# Side-chain swaps in a minibinder against a DUF1330 protein

The target was a DUF1330 domain-containing protein from Actinomycetes.

Target sequence: MTAYLFSEIVTHDPTLLDEYRTIARKAVAEFGGSYLVRNQIPEILEGTVGDDVKVVILGFDTLDAARAFYRSDTYAPAIDVAAKCMSRRILIVDGGD

Starting binder sequence: SLEELIEEFFMDLGRRRLNEAAERGEDLYDTMFEVEDAIFDFYPENGLDTTNKPAFMERFSKEKRERIAELKAQQ

All structures and binding outcomes described here were predicted by computation, and none was measured.

## E58W and R65H

The predicted consequence of E58W and R65H for complex formation was a gain. In binder helix 3, Glu58 had only grazed target Ser34 and Leu36, whereas Trp58 lay against both and reached Thr2, Gly59 and Phe60. Binder Pro54 also settled against target Leu36 and Val37.

His65 kept the arginine's packing on target Ala29 and Gly32 and its hydrogen bond to the Gly33 backbone, but lost those to Gly32 and Ser34. The broad indole probably supplied the benefit by covering the target's strands, although neither swap was tested alone. This candidate became the baseline.

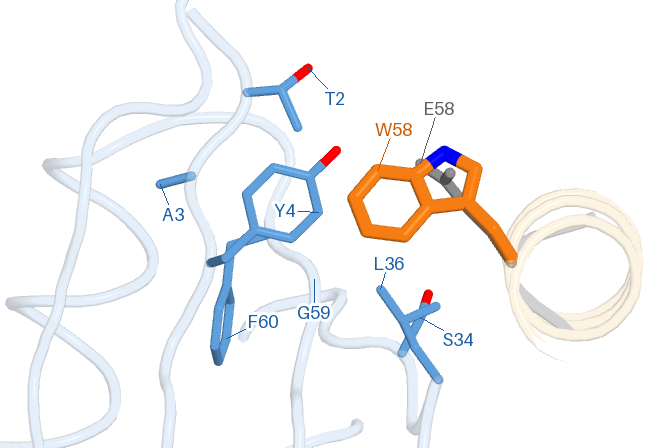
E58W near target Thr2, Ser34, Leu36, Gly59 and Phe60, with the old side chain gray, the new one orange and target residues blue. Throughout, dashed lines are the polar contacts of just the one model drawn; the description keeps to bonds found in a majority of the models.

## D37I and F40L

The complex bearing D37I and F40L was predicted to be much looser than the baseline. In binder helix 2, Asp37 had formed salt bridges with target Arg21, Arg25 and Arg38, while Phe40 rested on Tyr35 and Arg38. The candidate could not be placed reliably on the target. Removing the charge facing the arginines, the aromatic ring, or both may have been responsible, and neither swap was kept.

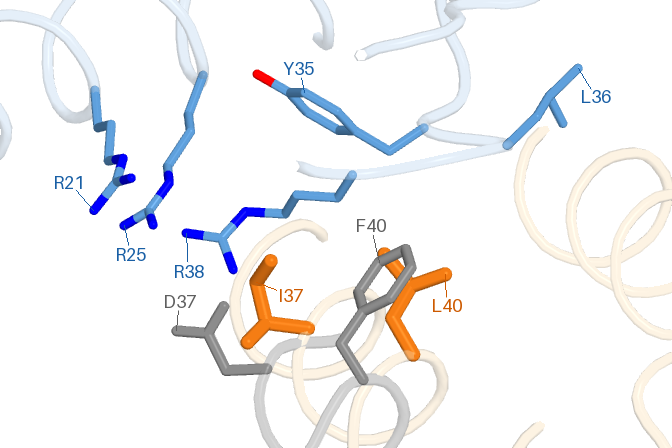
D37I and F40L with target Arg21, Arg25, Tyr35, Leu36 and Arg38.

## Y29H and F33Q

Next, Y29H and F33Q were examined, and predicted binding was greatly diminished. In helix 2, His29 still met target Ala29, as the tyrosine had. Binder Phe33 had covered target Arg25 and Ala29, but Gln33 held only Arg25, adding a hydrogen bond to its backbone. Binder His65 also lost its packing on Ala29. A new salt bridge from binder Asp41 to target Arg38 did not rescue the pair, which was dropped. This face of the target helix seemed to prefer nonpolar cover.

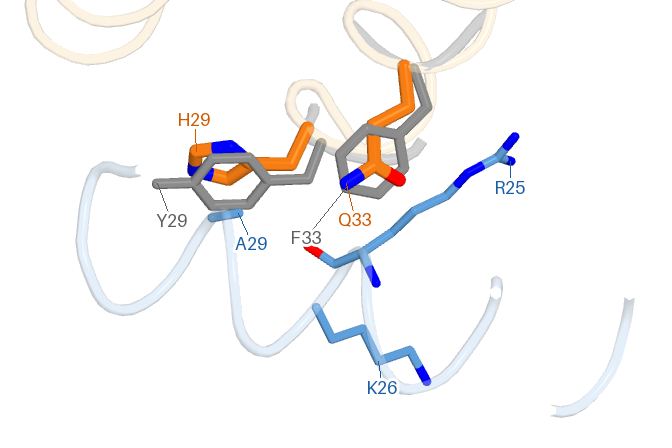
Y29H and F33Q beside target Arg25, Lys26 and Ala29.

## Y29W and F33I

For Y29W and F33I, the computed effect on association was a loss. Trp29 preserved the contact with target Ala29, but Ile33 lay on Arg25 and Lys26 instead of Arg25 and Ala29. Binder His65 lost its hold on target Ala29 and Gly33. Hydrophobic character alone thus appeared insufficient, with shape also mattering, and the baseline stood.

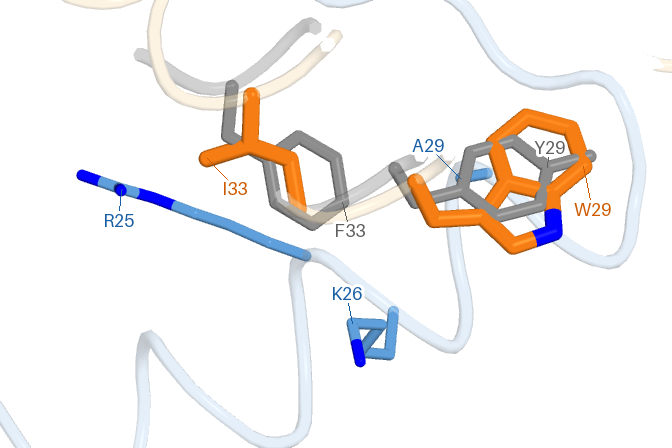
Y29W and F33I beside target Arg25, Lys26 and Ala29.

## D30H and D37Q

With D30H and D37Q, the modelled complex was far looser than the baseline. Binder Asp30, in helix 2, had no lasting partner, whereas Asp37 engaged the target's arginines. No dependable arrangement emerged for this candidate, and it was discarded. Glutamine can form hydrogen bonds but not salt bridges, making the lost charge at position 37 a plausible cause, though His30 may have contributed.

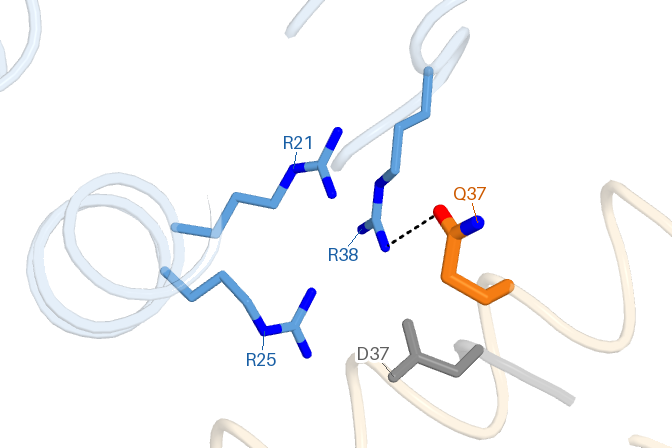
D37Q with target Arg21, Arg25 and Arg38.

## Y29F and Q74A

When Y29F and Q74A were examined, predicted binding was enhanced. Phe29 sat on target Ala29 as Tyr29 had, and binder Phe33 gained packing against target Tyr35. Position 74, in helix 3, had no persistent contact before or after. Shedding the hydroxyl may have suited the nonpolar patch, or alanine may have steadied the helix. Both swaps entered the baseline.

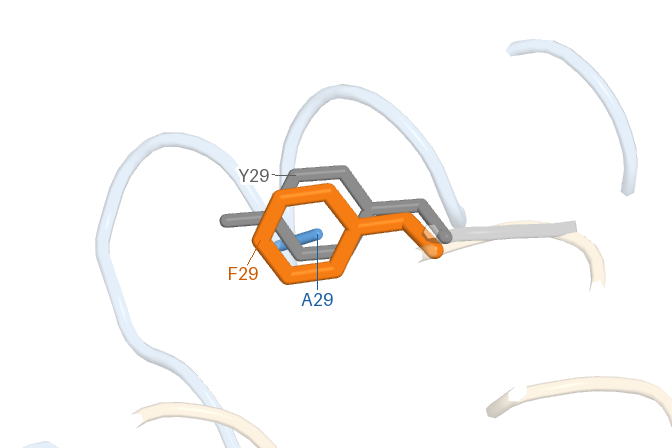
Y29F next to target Ala29.

## P44A and H65R

The swaps P44A and H65R brought a predicted gain in complex formation. The restored Arg65 kept the histidine's contacts and added hydrogen bonds to the backbone of target Val28 and Ala29. Its long reach and guanidinium group probably suited the carbonyls exposed at the end of that target helix. Position 44 in binder helix 2 remained without a partner, although nearby Asp41 gained a salt bridge to target Arg38, so removing the proline may also have helped. Both were carried forward.

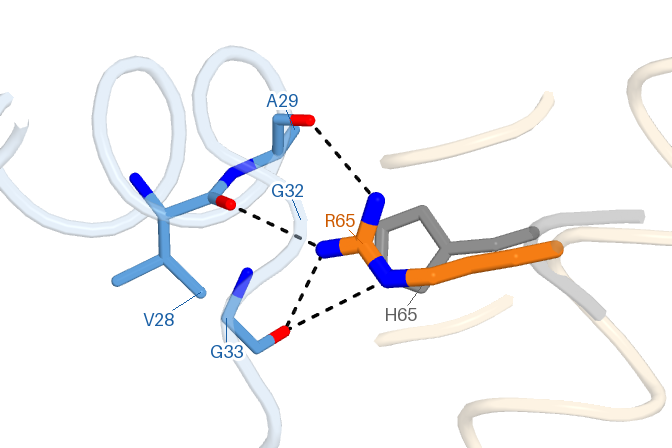
H65R with target Val28, Ala29, Gly32 and Gly33.

## S61Y and R65S

The binder bearing S61Y and R65S was expected to form a much looser complex than the baseline. In helix 3, Ser61 had hydrogen-bonded to target Ser34, next to the backbone held by binder Arg65. The candidate's position on the target was uncertain. Tyrosine may have been too bulky for the first site and serine too short for the second; neither was retained.

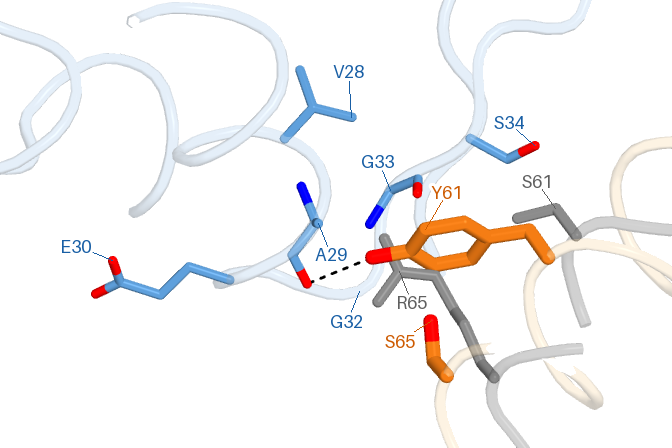
S61Y and R65S with target Val28, Ala29, Gly32, Gly33 and Ser34.

## F40Y and M57L

The next candidate carried F40Y and M57L, and computed binding fell sharply. Binder Phe40 had lain against target Tyr35 and Arg38, while Met57 in helix 3 only brushed Tyr35 and Leu36. An added hydroxyl can be costly to bury, but without a trustworthy model of the new complex, the cause remained open. The baseline was unchanged.

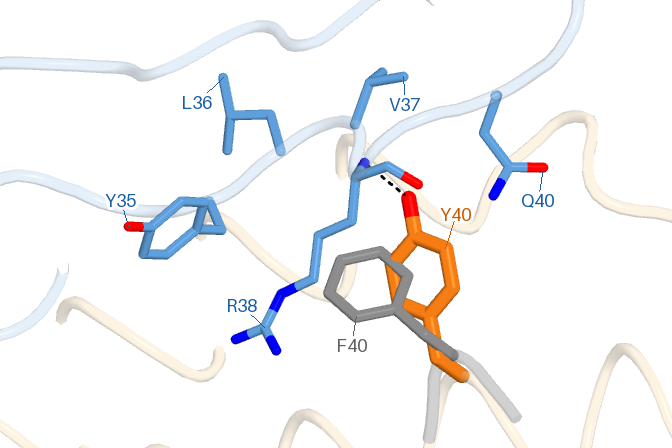
F40Y among target Tyr35, Leu36, Val37, Arg38 and Gln40.

## D37K and P54L

The modelled consequence of D37K and P54L was a large loss of binding. Binder Asp37 had paired with target Arg25 and Arg38, and Pro54 in helix 3 had lightly touched Leu36 and Val37. The new contacts could not be assigned with confidence, but lysine would bring positive charge toward the arginines and presumably be repelled. Both swaps were set aside.

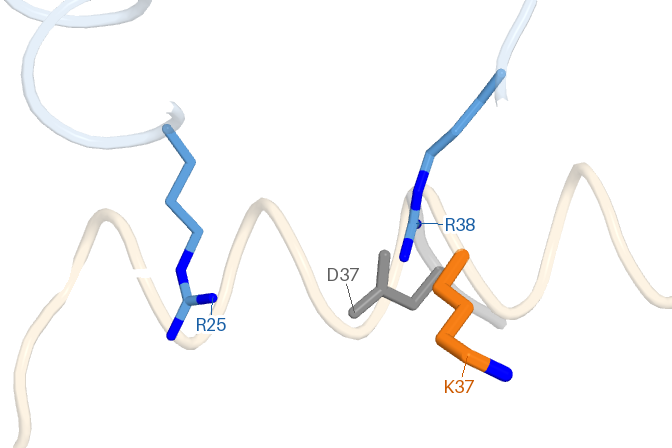
D37K with target Arg25 and Arg38.

## F29W and P54S

The complex with F29W and P54S was predicted to be far looser than the baseline. Trp29 retained the phenylalanine's contact with target Ala29, and Ser54 replaced the proline's glancing contacts with a hydrogen bond to the backbone of target Leu36. These contacts did not explain the decline, and the pair was left behind.

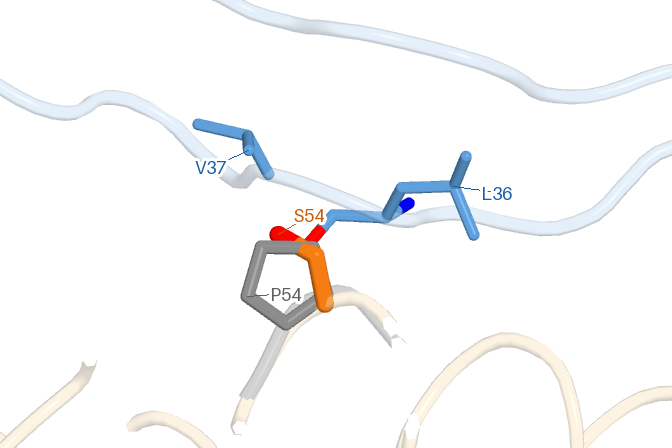
P54S near target Leu36 and Val37.

## L5A and K53L

Here L5A and K53L were examined, and they enhanced predicted binding. Neither leucine nor alanine at position 5 in binder helix 1 engaged the target. In helix 3, Lys53 had skimmed target Gln40, while Leu53 had no regular partner. The contacts offered no clear explanation, though an effect on the binder's own fold or charge was possible. This candidate became the baseline.

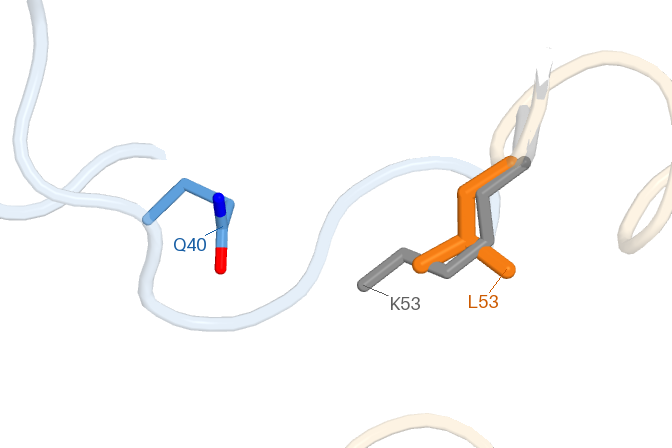
K53L with target Gln40.

## F33W and E36F

For F33W and E36F, the computed result was a large loss in complex formation. In binder helix 2, Phe33 had fitted among target Arg25, Val28, Ala29 and Tyr35, with Glu36 at the fringe of Tyr35. No reliable binding geometry was found for the candidate, perhaps because the bulkier side chains crowded an already filled site. Neither swap was adopted.

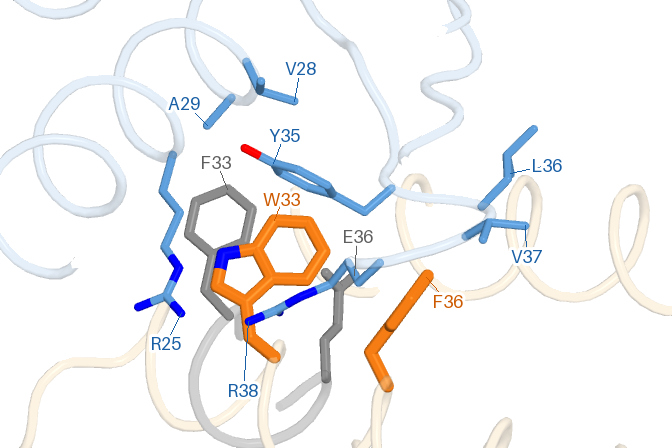
F33W and E36F with target Arg25, Val28, Ala29, Tyr35 and Arg38.

## F29Y and K64M

With F29Y and K64M, the complex was expected to be looser than the baseline. Tyr29 still rested on target Ala29, and position 64 in helix 3 had no stable contact in either form. Binder Arg65, however, lost its hydrogen bond to target Val28 and its packing on Ala29. The result agreed with the earlier hint that position 29 preferred phenylalanine, although both comparisons included another swap. The baseline stayed.

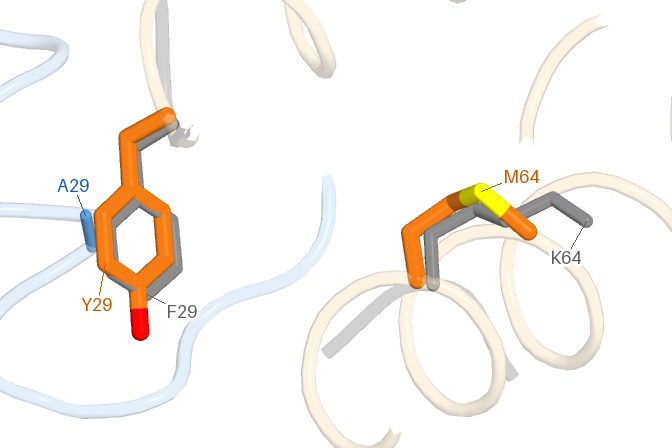
F29Y and K64M shown with target Ala29.

## P54V and R65E

The pair P54V and R65E strongly diminished modelled binding. Val54 lay against target Leu36, as the proline did in this baseline. Glu65 gave up the arginine's backbone hydrogen bonds and merely grazed target Gly32, Gly33 and Ser34. A carboxylate cannot donate hydrogen bonds to carbonyls, which probably mattered. New contacts elsewhere, including a hydrogen bond from binder Lys62 to target Gly32, did not compensate, and the candidate was rejected.

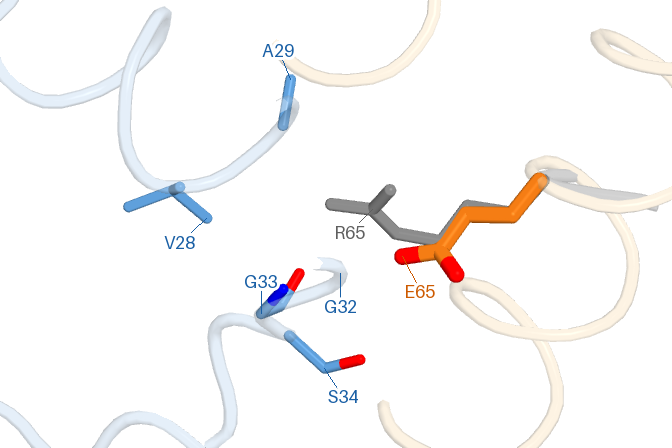
R65E with target Val28, Ala29, Gly32, Gly33 and Ser34.

## F29Y and R65E

Together, F29Y and R65E produced a large predicted loss of binding. Tyr29 stayed on target Ala29, but Glu65 again lacked the arginine's hydrogen bonds. Binder Phe33 also parted from target Val28, and binder Trp58 from target Ser34. A steep decline with different companion swaps pointed toward Glu65 as a shared cause. This pair was also dropped.

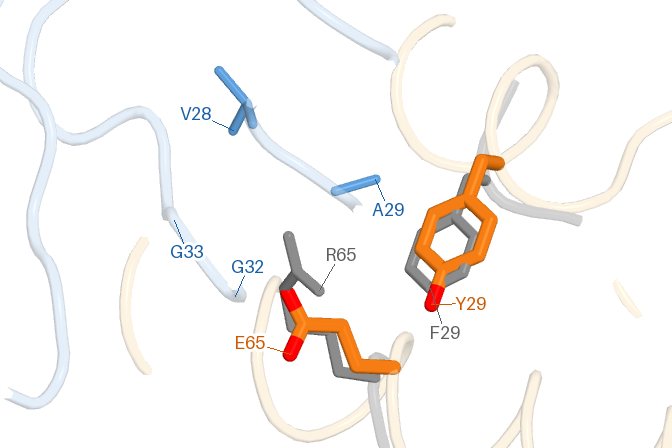
F29Y and R65E with target Val28, Ala29, Gly32 and Gly33.

## M32L and W58F

The complex bearing M32L and W58F was computed to be much looser than the baseline. Position 32 in binder helix 2 made no sustained contact either way. Phe58 kept target Ser34 and Leu36 but no longer reached Thr2, Gly59 or Phe60. Binder Arg65 shifted hydrogen bonds from target Val28 and Ala29 to Gly32 and Ser34. The smaller ring apparently left part of the site uncovered, and the swaps were not kept.

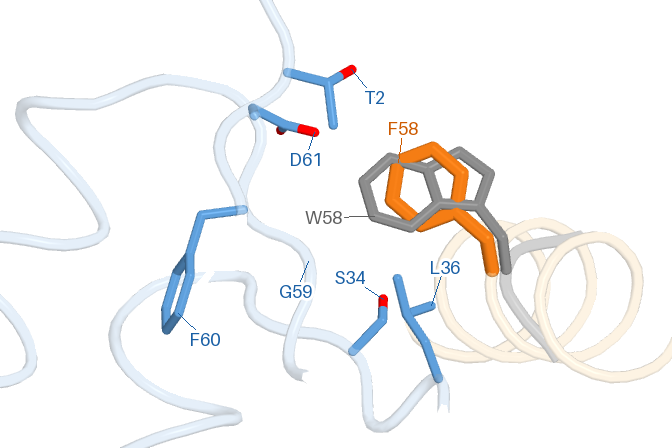
W58F with target Thr2, Ser34, Leu36, Gly59 and Phe60.

## N19D and W58H

When N19D and W58H were examined, predicted binding was diminished. Position 19 in binder helix 1 had no steady partner before or after. Of the tryptophan's contacts, His58 retained only target Leu36, and binder Arg65 again moved toward target Gly32 and Ser34. Lost coverage was a plausible cause, although the contacts did not explain why this candidate suffered less than the one with Phe58. The baseline held.

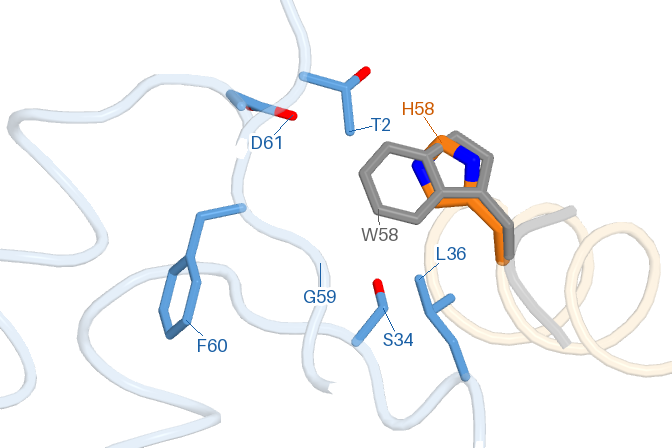
W58H with target Thr2, Ser34, Leu36, Gly59 and Phe60.

## The resulting design and the target's preferences

The best design was the baseline reached with L5A and K53L, and its predicted binding was far better than that of the start, with a confidently modelled interface. It carried L5A, Y29F, P44A, K53L, E58W and Q74A, position 65 having returned to arginine.

Final binder sequence: SLEEAIEEFFMDLGRRRLNEAAERGEDLFDTMFEVEDAIFDFYAENGLDTTNLPAFMWRFSKEKRERIAELKAAQ

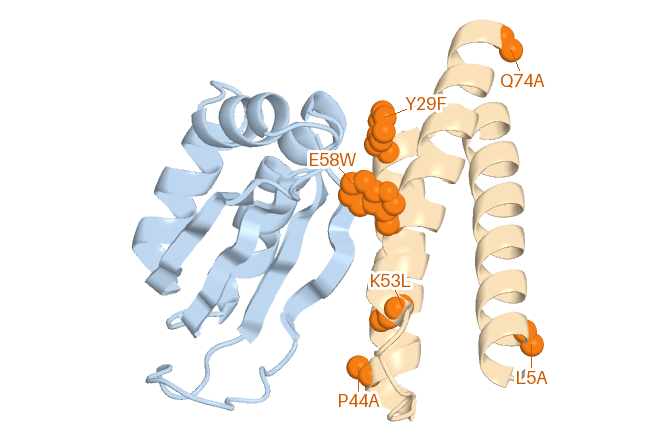
The final complex, with the target pale blue, the binder pale orange and side chains that differ from the start as orange spheres.

The predictions favored an interface carried by binder helices 2 and 3. On helix 2, they favored Phe29 and Phe33 over the target helix around Ala29, a negatively charged Asp37 facing target Arg25 and Arg38, and Phe40 along the target strand from Tyr35 to Arg38.

On helix 3, they favored a broad Trp58 spanning target Thr2, Ser34, Leu36, Gly59 and Phe60, and a long hydrogen-bond donor, Arg65, at the backbone of target Val28, Ala29 and Gly33. Supporting contacts joined binder Pro54 to target Leu36, the small, polar binder Ser61 to target Ser34, and binder Lys62, which was never varied, to target Asp61.

Because the swaps came in pairs, each single-position preference remained an inference. Within that limit, the predictions argued against removing or reversing the binder's charge at 37, shrinking the ring at 58, placing a short or acidic residue at 65, or trading the phenylalanines at 29, 33 and 40 for bulkier, more polar or aliphatic side chains.